Interviewer: Which surface does this antibody Fv cover?

Designer: A patch of helices and neighbouring loops on a BON domain-containing protein from Armatimonadota. All the structures and outcomes we discuss come from computation, and none from experiment.

Interviewer: The target sequence is: MPAVNKEAMLRVRALVNRRYVDASLLNIHVIGGTVHFTGVLRHLRNHPDIDLRAEMEHITHIVRQQPGLREVIWDVTVRD

The starting design is: VH: QVQLQESGPGLVKPSETLSLTCTVSGFSSSRRAVHWVRQAPGKGLEWLGVINRKGDTGYNTPFTSRLTISVDTSKNQFSLKLSSVTAADTAVYYCARASSQGLSHWGQGTLVTVSS VL: EIVLTQSPDFQSVTPKEKVTITCRASQSVYDDLHWYQQKPDQSPKLLIKHATTLQSGIPSRFSGSGSGTDFTLTINSLEAEDAATYYCQQYDGGQYTFGQGTKLEIK

Predicted complex (target, then binder):
Amino acid sequence: MPAVNKEAMLRVRALVNRRYVDASLLNIHVIGGTVHFTGVLRHLRNHPDIDLRAEMEHITHIVRQQPGLREVIWDVTVRD
Amino acid sequence: QVQLQESGPGLVKPSETLSLTCTVSGFSSSRRAVHWVRQAPGKGLEWLGVINRKGDTGYNTPFTSRLTISVDTSKNQFSLKLSSVTAADTAVYYCARASSQGLSHWGQGTLVTVSS
Amino acid sequence: EIVLTQSPDFQSVTPKEKVTITCRASQSVYDDLHWYQQKPDQSPKLLIKHATTLQSGIPSRFSGSGSGTDFTLTINSLEAEDAATYYCQQYDGGQYTFGQGTKLEIK
Repeated sequence: MPAVNKEAMLRVRALVNRRYVDASLLNIHVIGGTVHFTGVLRHLRNHPDIDLRAEMEHITHIVRQQPGLREVIWDVTVRD
Repeated sequence: QVQLQESGPGLVKPSETLSLTCTVSGFSSSRRAVHWVRQAPGKGLEWLGVINRKGDTGYNTPFTSRLTISVDTSKNQFSLKLSSVTAADTAVYYCARASSQGLSHWGQGTLVTVSS
Repeated sequence: EIVLTQSPDFQSVTPKEKVTITCRASQSVYDDLHWYQQKPDQSPKLLIKHATTLQSGIPSRFSGSGSGTDFTLTINSLEAEDAATYYCQQYDGGQYTFGQGTKLEIK
């Protein structure tokens, strides 16, 4: 069983923190080459034009560019 | 199909208020936002501001004292008012919709000339 | 305030050649940099989103690269219809800003 990759999780969290979403209730786990997002993703009112689903697609794209990360699984509640 | 159309007077006198309307069709999302961008003749693109259907706004900093962007959700109309205009405000004014920061859909633009 | 500086301001180019346009941001914009084409008397058209993502309907001869402060738009084999002005644009969490534009003309 692959170990939880804490260094990759911290890198993914940093990438998410650069996005214009409320990820305060988002959980991130990296196991093997797979990133698991669980919890809640919410809109930020001070960014009136941001589309959460488009941001999730962009985050998936960025994560797949990271060394050793191949898959992204979203199991989140989207509060738009 | 998202469609945007600008309308308003083509001529505005100096010191008066420029008033434009953008009518949007083809989408119904409550989070859909409209941007205003202008282009002076022979010059580049200048972002003015953004508003969503809930009325949340963002403005380009130099315009915060003169610019008001508003929405009438019953008519699917977004309005721009720019006060105290001068010849420097002569431009083609566009409304546009973003898709993840990129302005993917644009109206055809409307020329507003500021002249005595 | 983030300033986007494009290079060159103007370029006269020969069809079939490779063309490179650059955009430099005064601060890191990560990958939040987008490219537009504007032909005379037309509205701008989005070409590339987030530095590298080619938009639907845009010919594959267009590509984008870069991150942080240095970005490039490449046209691999220029066509006559590519004569236009090109703009980069960024979003920094509060402001949308455009570069000053790069005009391409055909020799």

How do we refer to residues?

Designer: Numbering runs sequentially along each chain, with no antibody scheme. Binder residues carry VH or VL, and all others are the target's.

Interviewer: What comes of S to R at VH position 99 with Y to W at VL position 30?

Designer: VH S99, in CDR-H3, has no stable partner, while VL Y30, in CDR-L1, rests against R18. The pair is predicted to boost binding and becomes the baseline. The tryptophan still lies against R18, and the arginine meets D51 and A54, forming salt bridges with D51 and E57. Reaching those acids probably helps, though this mutant cannot separate the mutations.

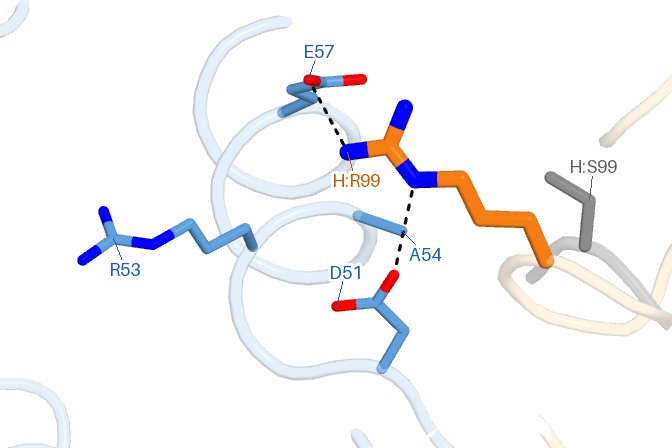
S to R at VH position 99, with the old side chain gray, the new one orange, and target D51, R53, A54 and E57 blue. Dashes in these pictures mark polar contacts in a single prediction; only those that persist from model to model count as bonds in the text.

Interviewer: And D to G at VH position 56 with S to D at VH position 100?

Designer: VH D56, in CDR-H2, only grazes R45 and P48, and VH S100 hydrogen-bonds to E55. The predicted effect is neutral, so the baseline stays. The glycine brushes P48, and the aspartate brushes A54 without bonding to E55. VH V50 gains contact with D49, which may offset that loss.

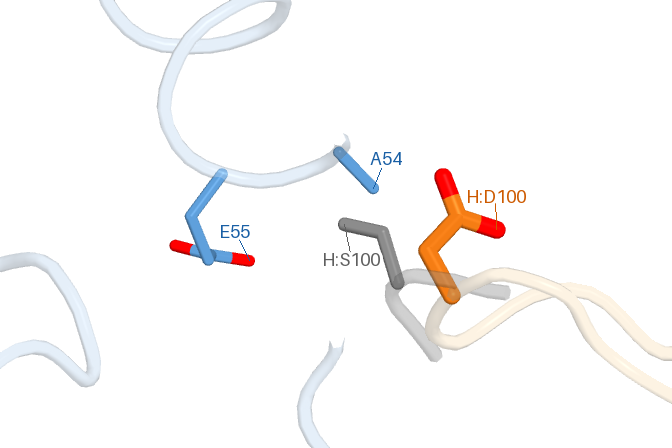
S to D at VH position 100, with target A54 and E55.

Interviewer: What about D to E at VL position 32?

Designer: VL D32, in CDR-L1, forms a salt bridge with R19. The mutation is expected to reduce affinity. Glutamate keeps the bridge but sits near the like charge of E55, and the hydrogen bonds from VH S100 to E55 and VL G93 to Y20 disappear. The site seems to suit a short acid.

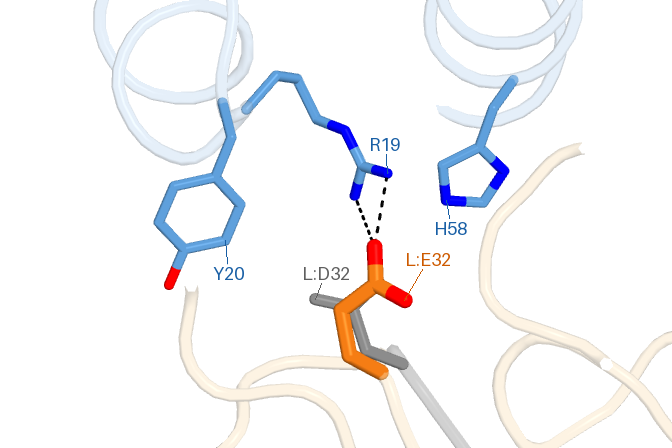
D to E at VL position 32, with target R19, Y20 and H58.

Interviewer: How does R to M at VH position 99 fare?

Designer: The arginine pairs with D51 and E57 and leans on A54. This mutant underperforms in silico. Methionine merely skims A54, so a long but uncharged side chain appears insufficient for this acidic stretch.

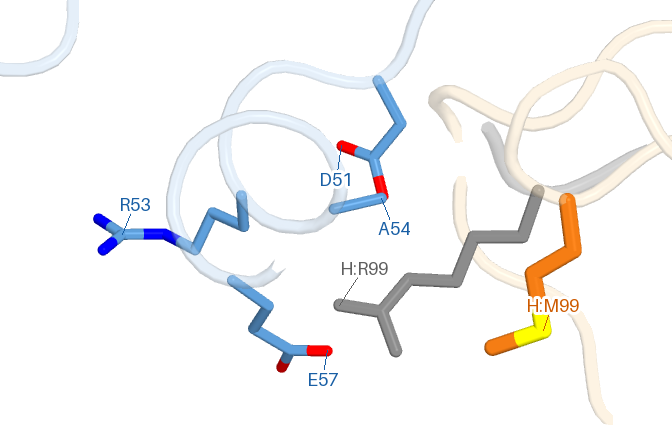
R to M at VH position 99, with target D51, R53, A54 and E57.

Interviewer: And D to P at VL position 32?

Designer: That replaces an aspartate paired with R19, and the predicted effect is negative. Proline finds no lasting partner, and the VL G93 backbone loses its hydrogen bond to H47, although VH Q101 gains contact with I50. The missing charge and a constrained backbone could both contribute.

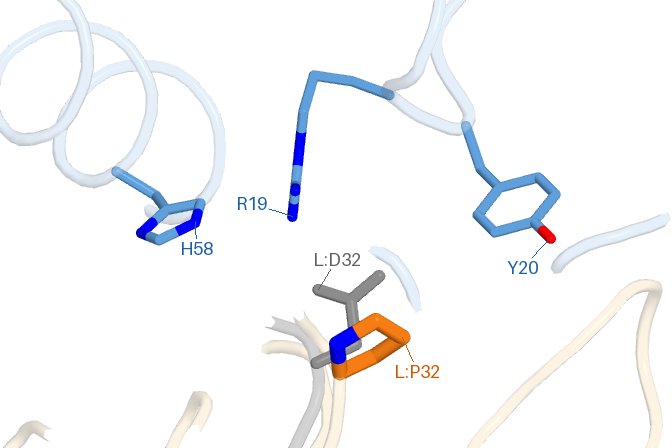
D to P at VL position 32, with target R19, Y20 and H58.

Interviewer: Take Q to F at VH position 101 with D to Q at VL position 31.

Designer: VH Q101, in CDR-H3, lightly touches R19 and Y20. VL D31, in CDR-L1, has a salt bridge to R19 and a hydrogen bond to H58. Together the mutations are predicted to diminish binding sharply. Phenylalanine settles against Y20 and I50, but the new glutamine holds nothing, and the links from VH R99 to D51 and VL G93 to H47 go. The polar losses seem to outweigh the added nonpolar contact.

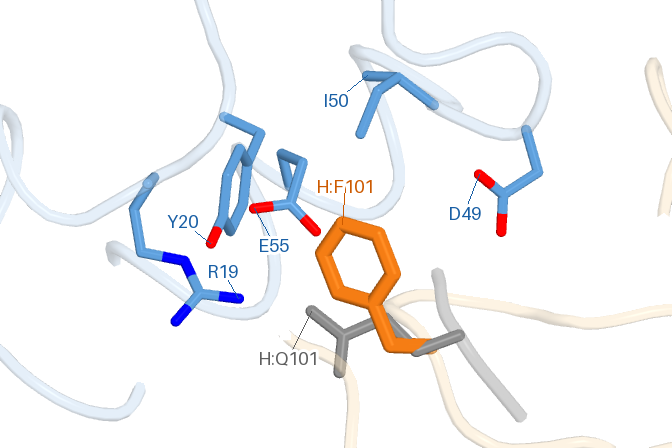
Q to F at VH position 101, with target R19, Y20, D49, I50 and E55.

Interviewer: What does D to S at VL position 31 do?

Designer: The aspartate engages R19 and H58, and exchanging it is expected to reduce affinity. Serine hardly reaches R19. As the only mutation here, it suggests that a small hydroxyl cannot stand in for the carboxylate.

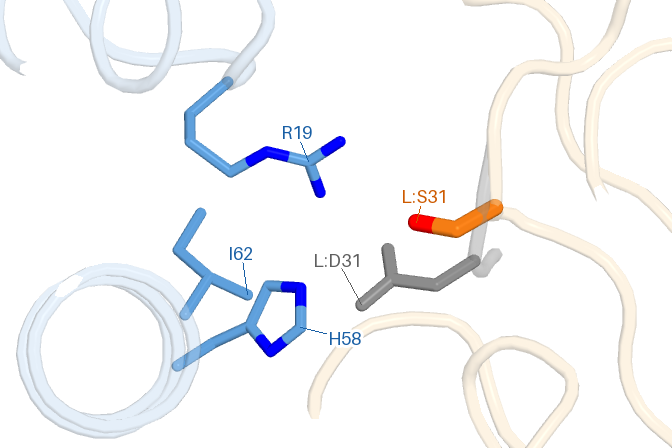
D to S at VL position 31, with target R19, H58 and I62.

Interviewer: And D to K at VH position 56 with D to M at VL position 31?

Designer: VH D56 sits at the fringe of R45 and P48, while VL D31 bonds with R19 and H58. The mutant underperforms badly in silico. Lysine just grazes P48, and methionine has no stable contact. Losing the acid beside R19 is a likely cause, though the lysine may add to the cost.

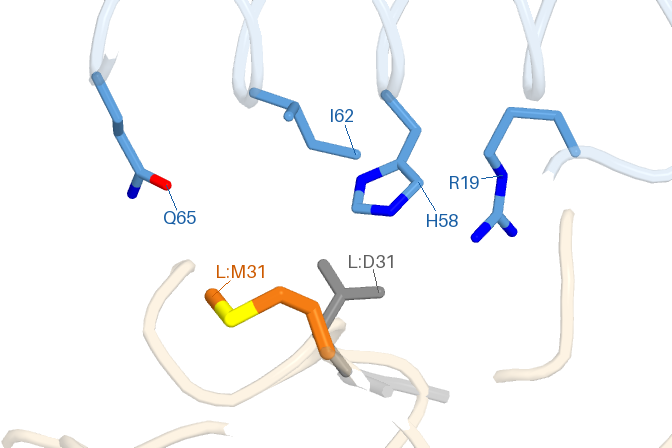
D to M at VL position 31, with target R19, H58, I62 and Q65.

Interviewer: How about N to M at VH position 52?

Designer: This CDR-H2 asparagine rests on P48 and hydrogen-bonds to its backbone. The mutation is predicted to diminish binding. Methionine keeps the contact without the bond, while VH R31 lets go of D80 and VH R99 comes off A54. The longer side chain may unsettle the surrounding fit.

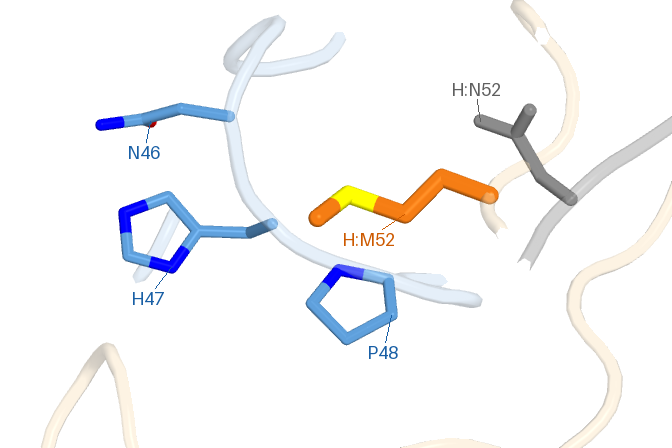
N to M at VH position 52, with the old binder overlaid on the new pose beside target N46, H47 and P48.

Interviewer: What happens with Y to K at VL position 91?

Designer: VL Y91, in CDR-L3, lies against Y20 and H47 and hydrogen-bonds to the latter. The mutation is expected to enhance affinity greatly, and this mutant becomes the baseline. Lysine keeps a bond to H47, runs along Y20, D49 and I50, and forms a salt bridge with D49. Its hydrocarbon stem probably preserves packing while its tip answers the acid. Elsewhere, VH R31 bonds to the D80 backbone, VH V50 meets D49 and VH D56 meets P48. VH N52 loses its bond to P48, so that bond seems dispensable here.

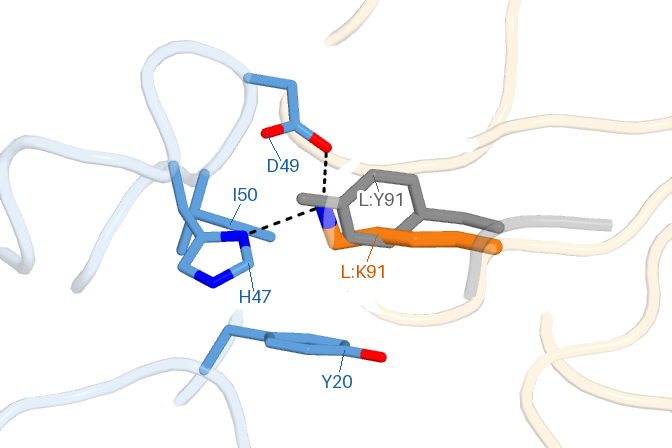
Y to K at VL position 91, with target Y20, H47, D49 and I50.

Interviewer: And R to S at VH position 99 with H to D at VL position 50?

Designer: VH R99 bridges to D51 and E57, and VL H50, in CDR-L2, sits against H58. The predicted effect is strongly negative. The aspartate still touches H58, but serine has no steady partner, and neighbouring VH S100 loses I50 and the D51 backbone. New links, including VH R32 to D51, apparently cannot compensate. Removing the arginine is the likelier cause, though it is not isolated.

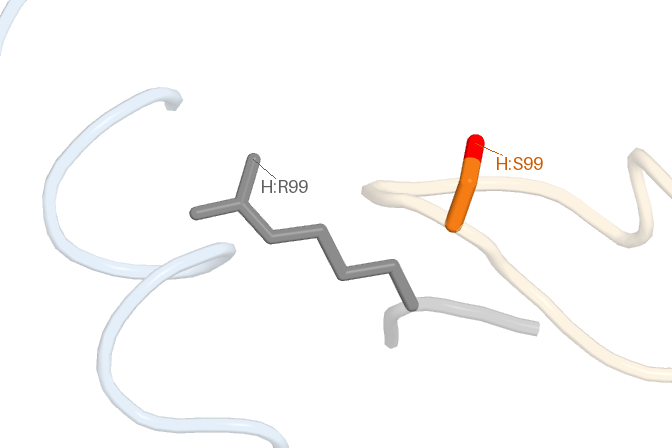
R to S at VH position 99, with the old binder overlaid on the new pose and no target residue near enough to draw.

Interviewer: Consider A to L at VH position 33 with R to K at VH position 99.

Designer: VH A33, in CDR-H1, brushes P48 and D49, while VH R99 engages D51, A54 and E57. This mutant underperforms by a wide margin in silico. Leucine presses on D49, but lysine only skims A54 and E57, and VH S100 again loses I50 and D51. Arginine's reach and broad charged head may matter beyond charge alone, or the bulkier leucine may disturb the fit.

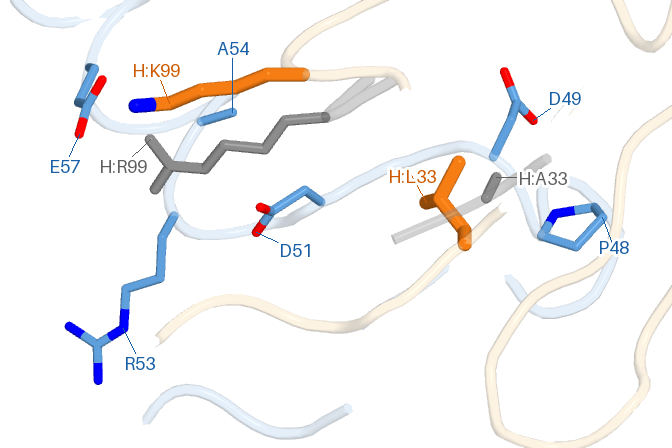
R to K at VH position 99 and A to L at VH position 33, with target P48, D49, D51, R53, A54 and E57.

Interviewer: What about Y to G at VL position 96?

Designer: This CDR-L3 tyrosine lies against D49 and hydrogen-bonds to it. The mutation is predicted to diminish binding. Glycine has no side chain to do either job. Contacts shift, with VH H35 replacing VH V50 against D49, but that presumably falls short of the ring and its hydroxyl.

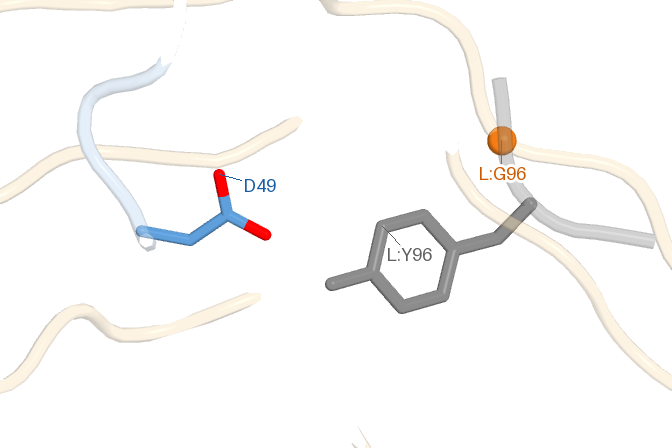
Y to G at VL position 96, with target D49.

Interviewer: And R to N at VH position 31?

Designer: VH R31, in CDR-H1, touches D80 and bonds to its backbone. Affinity is expected to stay about the same. Asparagine makes no lasting contact, which suggests that holding the end of the target chain adds little.

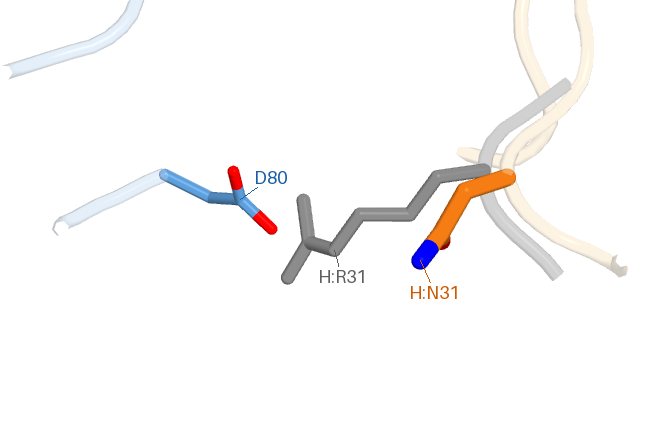
R to N at VH position 31, with target D80.

Interviewer: How does D to R at VH position 56 turn out?

Designer: In this baseline the aspartate rests on P48. The predicted effect is neutral. Arginine lies against R45 despite their like charges, while VH R31 loses its bond to D80 and VH S100 comes off I50. The position appears tolerant of either charge.

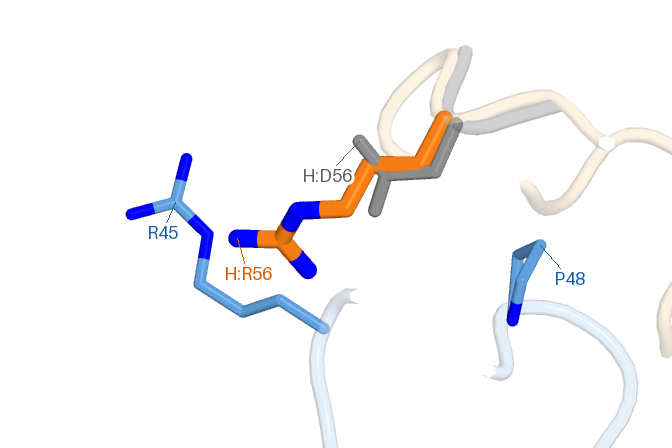
D to R at VH position 56, with target R45 and P48.

Interviewer: And D to E at VH position 56 with W to G at VL position 30?

Designer: VH D56 contacts P48, and VL W30 contacts R18. The mutant roughly matches the baseline in silico and is not carried forward. Glutamate gains a salt bridge with R45 and a hydrogen bond to H43, while glycine scarcely reaches R18. Gain and loss may cancel, or neither position may matter much.

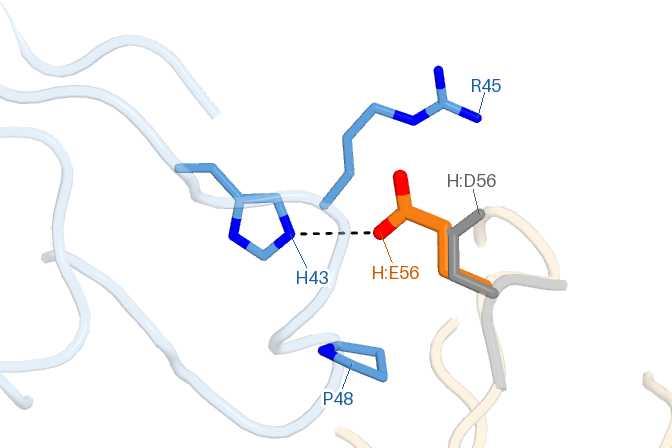
D to E at VH position 56, with target H43, R45 and P48.

Interviewer: What does D to P at VL position 32 do on this baseline?

Designer: VL D32 still pairs with R19, and the mutation is expected to reduce affinity severely. Proline only brushes R19 and H58, while VH D56 leaves P48 and VH S100 leaves I50. The lost salt bridge is again a plausible cause, but the contacts don't clearly explain the larger penalty.

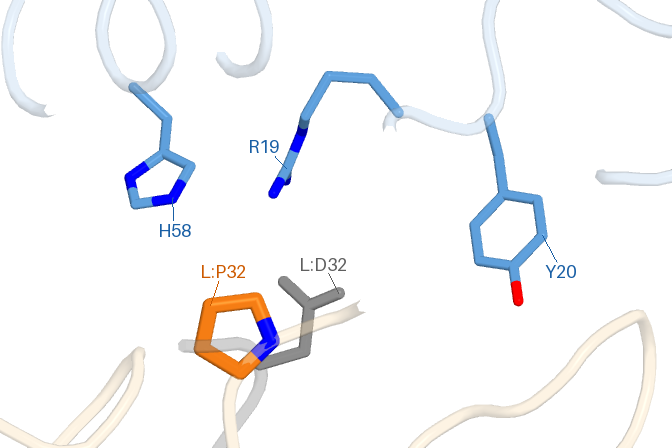
D to P at VL position 32, with target R19, Y20 and H58.

Interviewer: Which design comes out best overall?

Designer: The one combining S to R at VH position 99, Y to W at VL position 30 and Y to K at VL position 91. It far outperforms the start in silico, with a confidently modelled interface.

Its sequence is: VH: QVQLQESGPGLVKPSETLSLTCTVSGFSSSRRAVHWVRQAPGKGLEWLGVINRKGDTGYNTPFTSRLTISVDTSKNQFSLKLSSVTAADTAVYYCARARSQGLSHWGQGTLVTVSS VL: EIVLTQSPDFQSVTPKEKVTITCRASQSVWDDLHWYQQKPDQSPKLLIKHATTLQSGIPSRFSGSGSGTDFTLTINSLEAEDAATYYCQQKDGGQYTFGQGTKLEIK

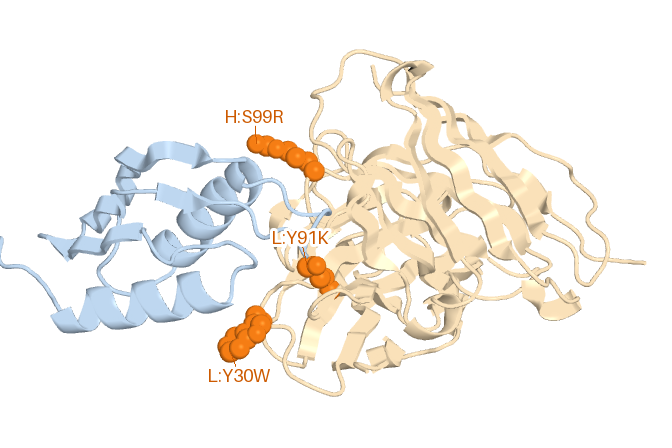
The whole final complex, with the target pale blue, the binder pale orange, and side chains that differ from the start as orange spheres.

Interviewer: So what does this target want from a binder?

Designer: The predictions favor well-placed opposite charges. For the target's acids, that means arginine at VH position 99 facing D51 and E57, and lysine at VL position 91 facing D49, supported by the ring and hydroxyl of VL Y96. For R19, it means aspartates at VL positions 31 and 32. Beside P48, VH position 52 prefers asparagine to methionine.

VH positions 31 and 56 look tolerant, and the value of VL W30 remains unresolved. The predictions argue against removing the acids facing R19, putting glutamate or proline at VL position 32, stripping the side chain from VL Y96, or giving up the arginine at VH position 99.